Student: The target is a SWIM-type domain-containing protein from Morganellaceae: MRVMKVYCPVCGEQATIRKIQMEGVDNIPHIYCSCNDFECGHTYMLTLTFSHTIQPSNLKSASNQPILPL

The starting design is an 82-residue minibinder: SDYSDEEIMYIIVRALLIQGLRANGYSVDLITEDMIKNAMEEDIELRPGPSSSIAKPFALKDKDGNIIAKIFVNAILEKDLN

How does it sit?

Tutor: Every structure and outcome here is a computed prediction, untested by experiment. The binder's first strand pairs with target V3, K5 and Y7, and its third strand runs along target T43 to I54. Its first helix lies against target I20, P29, L48 and F50.

Student: The first design makes A15K and Y26H. Helix residue A15 touches target P29, and loop residue Y26 touches target L68. Is the prediction stronger binding, weaker binding or no change?

Tutor: Much weaker. No reliable binding arrangement emerges. Lysine may crowd the space alanine fits, but either edit could be responsible.

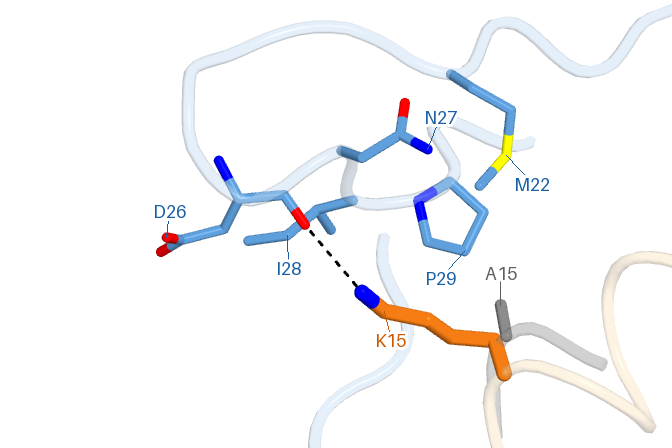
A15K near target M22, D26 and P29, with the old side chain gray, the new one orange and target residues blue. Each close-up shows one of several predicted models, with close polar atoms joined by dashes; the text counts only contacts that most of the models share.

Student: Next come Q19M, E45R, D62E and I71R. Helix residue Q19 hydrogen-bonds to the backbone of target L48 and F50. Strand residues E45 and I71 touch target Y7 and F50 respectively, while loop residue D62 has no lasting contact. Would this be expected to outbind the running best?

Tutor: Probably not; it falls far short, with no dependable placement on the target. Losing glutamine's hydrogen bonds or putting charge beside target F50 could explain it.

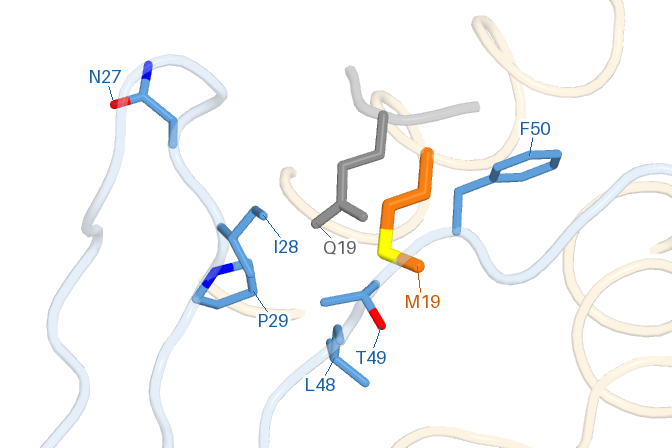
Q19M beside target L48, T49 and F50.

Student: Consider I8Q, I18S, L46F and D62E. In the helix, I8 contacts target I17 and I20, and I18 grazes target N27. Binder L46, in the first strand, meets target V6 and L48, while D62 stays free. Which word fits the predicted binding, stronger or weaker?

Tutor: Neither; about equal. Q8 keeps its neighbours and hydrogen-bonds to target I17's backbone, F46 adds target M4, and S18 and E62 make no lasting contact. Position 46 seems to accept a larger hydrophobic group, though effects may cancel.

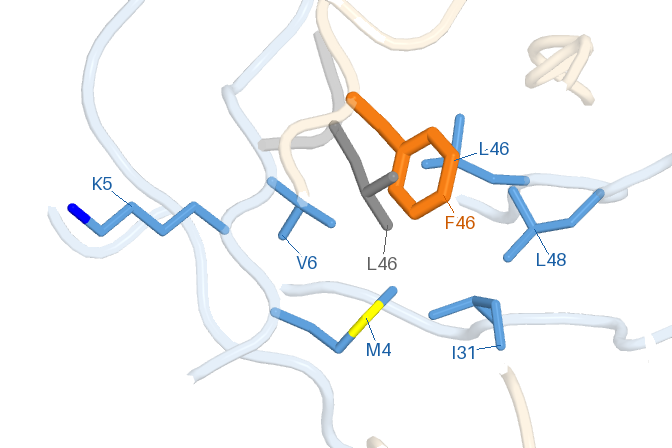
L46F among target M4, V6 and L48.

Student: I44V shortens a first-strand residue that rests on target M4 and pairs with target V3 and K5. Which bin does the prediction fall in: stronger, weaker or unchanged?

Tutor: Weaker. Valine keeps target M4 and K5 but loses the backbone bond to V3. Isoleucine's extra carbon may help seat the strand.

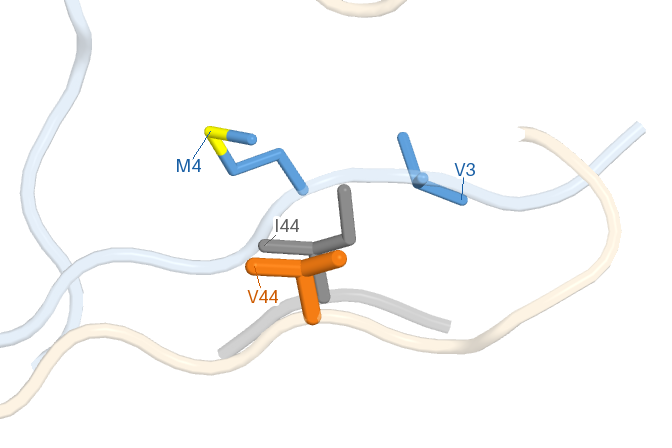
I44V beside target V3 and M4.

Student: E45L replaces the glutamate lying against target Y7. If built, would it be predicted to beat the running best?

Tutor: Probably not; they'd be even. Leucine touches target K5 as well as Y7, so neither that extra packing nor the original charge seems decisive.

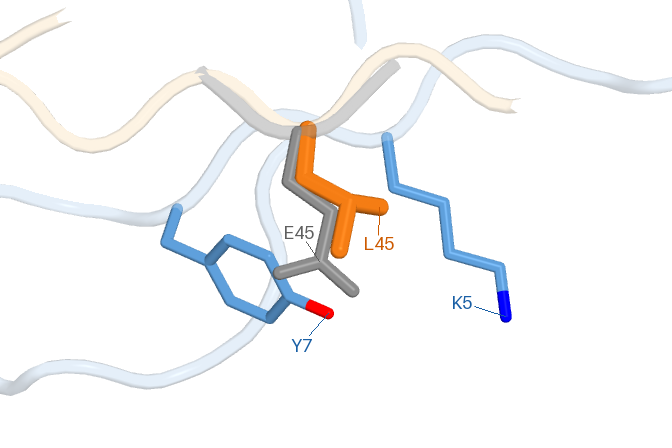
E45L beside target K5 and Y7.

Student: D80T changes a third-strand residue that hydrogen-bonds to target H42. Is modelled binding stronger or weaker?

Tutor: About equal. Threonine still leans on target H42 without the hydrogen bond, suggesting that bond is dispensable.

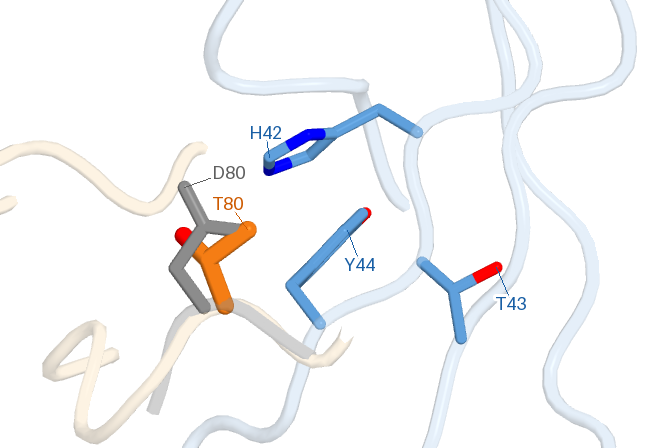
D80T near target H42, T43 and Y44.

Student: Q19S shortens the glutamine that bonds to the backbone of target L48 and F50. Stronger, weaker or unchanged?

Tutor: Predicted binding is weaker. Serine only brushes target F50. Although polar, it is probably too short to reach the backbone from the helix.

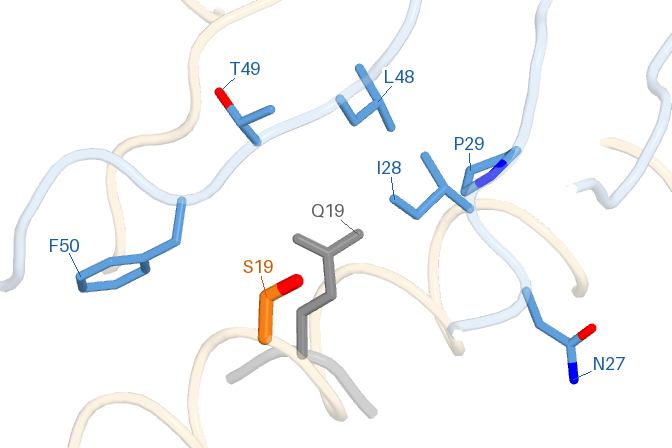
Q19S facing target L48, T49 and F50.

Student: L46I alters the binder residue that pairs with target K5 and Y7 and packs against target V6 and L48. Would it be expected to outbind the running best?

Tutor: Most likely, yes, and L46I is carried forward. Isoleucine keeps those contacts and adds the target's own L46. Branching nearer the backbone may fit this hydrophobic patch better.

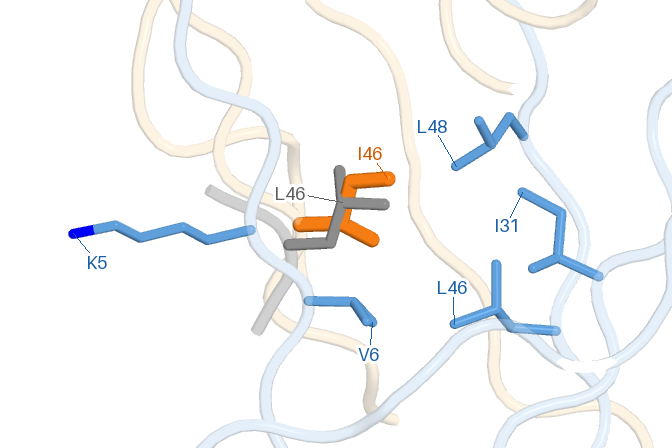
L46I among target V6, I31, L46 and L48.

Student: In the running best, helix residue R22 forms a salt bridge with target D26 and bonds to target V25's backbone. Is R22K predicted to bind more strongly or more weakly?

Tutor: Neither. Lysine only skims both residues, so those polar contacts may add little, perhaps because water competes for them.

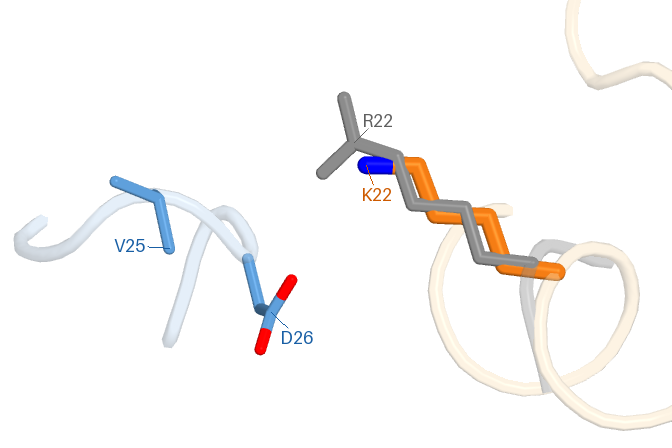
R22K near target V25 and D26.

Student: I76M changes a third-strand residue whose backbone pairs with target T47. How does its predicted binding sort: stronger, weaker or no change?

Tutor: No change. Methionine keeps the pairing, which probably depends little on the side chain.

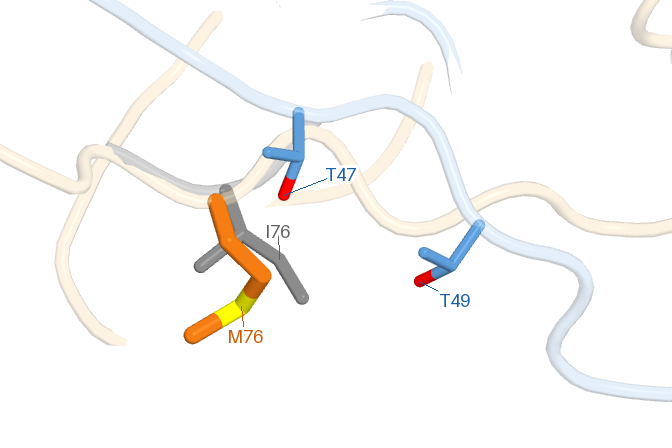
I76M beside target T47 and T49.

Student: Now take Q19I, Y26E, I46T and P48L. Q19 bonds to the target backbone, Y26 touches target L68, I46 pairs with target K5 and Y7, and loop residue P48 meets target P9, Y44 and L46. Would this beat the running best?

Tutor: Probably not; predicted binding falls short. I19 touches target L48 and F50 without hydrogen bonds, and T46 loses its strand pairing, contacting only target M4. E26 meets target I67, and binder L48 meets target V6 and L46. The losses at 19 and 46 are plausible causes, though neither is isolated.

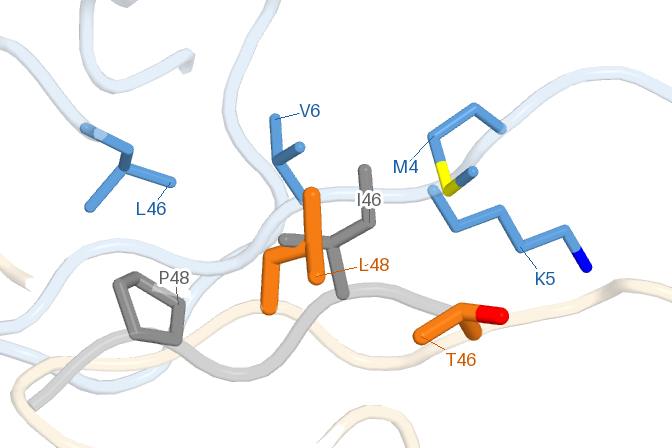
I46T and P48L near target M4, V6 and L46, with the old binder laid onto the new pose.

Student: What about M9T, V73F, I76K and D80S? Helix residue M9 touches target R2 and M4. Along the third strand, V73 meets target L48 and T49, I76 pairs with target T47, and D80 touches target H42. Stronger or weaker?

Tutor: Stronger, by prediction, and all four join the running best. T9 contacts target V3 and M4 and hydrogen-bonds to the latter's backbone, while F73 lies against target T49 and F50. K76 keeps the pairing, and S80 makes only glancing contacts. The new bond or the aromatic packing may help, but credit cannot be divided.

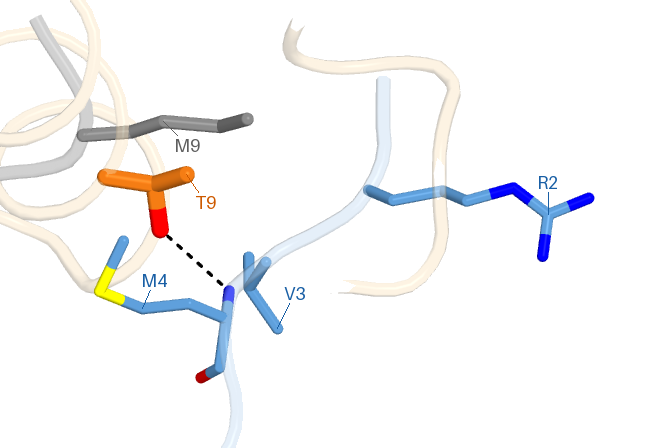
M9T beside target R2, V3 and M4.

Student: E6Q and I8M both sit in the first helix. E6 grazes target M1 and V3, and I8 rests on target I17 and I20. Is computed binding stronger, weaker or unchanged?

Tutor: Stronger, so both are carried forward. Each keeps the same neighbours, and binder K37 now touches target M1. The contacts don't clearly explain the gain.

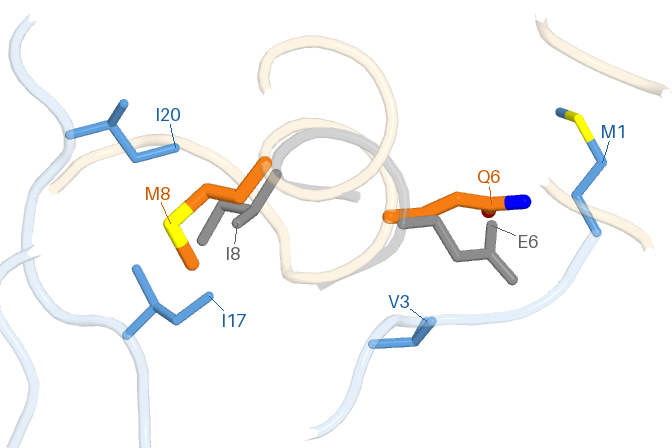
I8M and E6Q with target M1, V3, I17 and I20.

Student: Another design combines A59G, K76R, L77F and N82G. Second-strand A59 brushes target L70, K76 pairs with target T47, L77 contacts target P9, Y44 and L46, and terminal N82 hydrogen-bonds to target G41, H42 and T43. Would it be expected to outbind the running best?

Tutor: Probably not; they'd be level. R76 and F77 keep the same partners, G59 skims target L68 and L70, and G82 loses the hydrogen bonds. Those terminal bonds may matter little, unless other changes compensate.

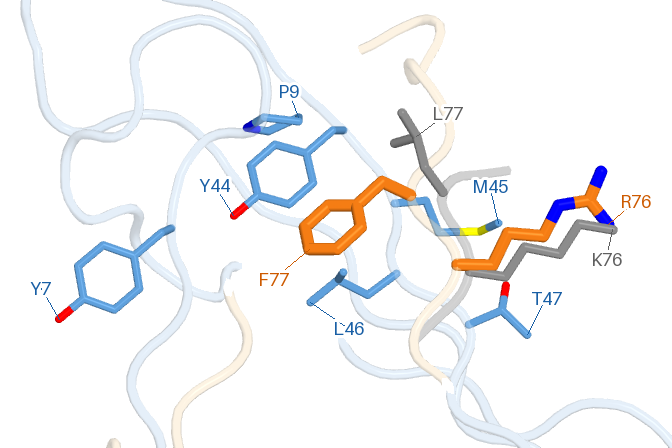
L77F and K76R near target P9, Y44, L46 and T47.

Student: Take I11L, R22M, L60M and A69L. In the helix, I11 touches target I20, and R22 now only grazes target V25 and D26. In the strands, L60 meets target P69 and L70, and A69 skims target T53 to P56. Is predicted binding stronger or weaker?

Tutor: Neither. L11 keeps target I20, and L69 packs against target T53, Q55 and P66, but M22 and M60 largely lose contact. Gains and losses may balance.

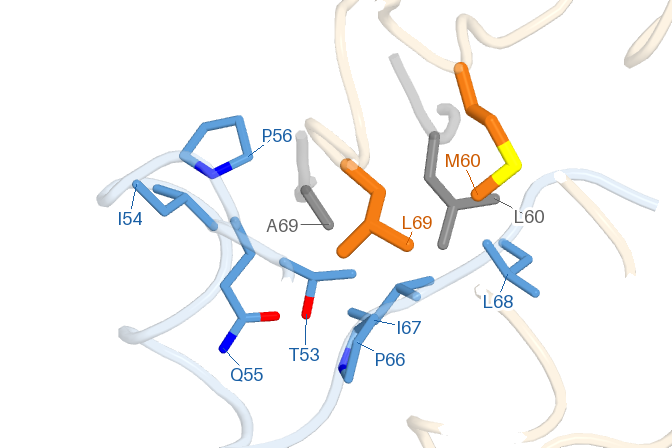
A69L and L60M near target T53, Q55, P66 and L68.

Student: And M35Y, D43E, I44A and A69I? Second-helix M35 touches target P69, loop residue D43 forms a salt bridge with target R2, I44 rests on target M4, and A69 skims target T53 to P56. Stronger, weaker or no change?

Tutor: Weaker, in the prediction. Y35 loses contact and E43 loses the salt bridge, while I69 meets target Q55. A44 retains target M4 and its pairing with K5. Shrinking position 44 may hurt, as with valine, but the other edits could contribute.

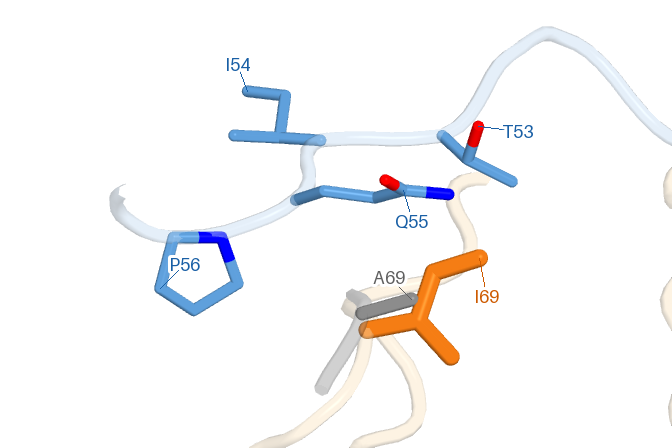
A69I beside target T53, I54, Q55 and P56.

Student: Which design is best overall?

Tutor: The one carrying E6Q, I8M, M9T, L46I, V73F, I76K and D80S: SDYSDQEMTYIIVRALLIQGLRANGYSVDLITEDMIKNAMEEDIEIRPGPSSSIAKPFALKDKDGNIIAKIFFNAKLEKSLN

It is predicted to bind far better than the start, with a confidently modelled interface.

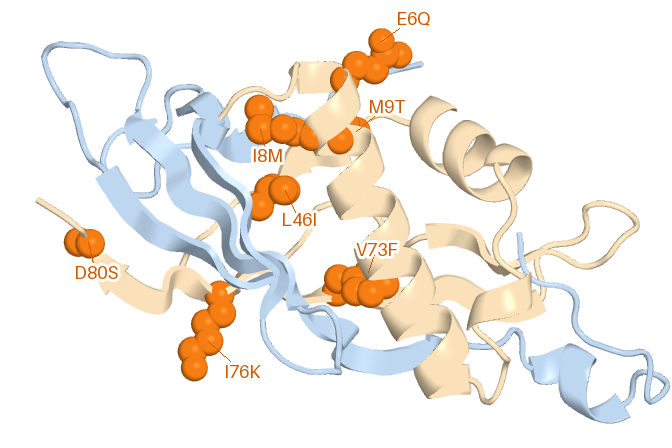
The final complex, with the target pale blue, the binder pale orange and side chains that differ from the start as orange spheres.

Student: So what does this target want from a binder?

Tutor: The predictions favor backbone pairing along both target strands, supported by hydrophobic side chains. The clearest preferences are binder isoleucines at 44 and 46, against target M4, V6 and L48, and glutamine at 19, long enough to reach the target backbone. Binder T9 and F73, and likewise Q6 and M8, are favored only as parts of combined edits. Positions 22, 45, 76 and 80 tolerate the substitutions tried alone.

The predictions argue against shortening 44 or giving up the hydrogen bonds at 19. Less certainly, since those edits come in groups, they also disfavor a small polar residue at 46 and long, charged side chains at 15 or 71.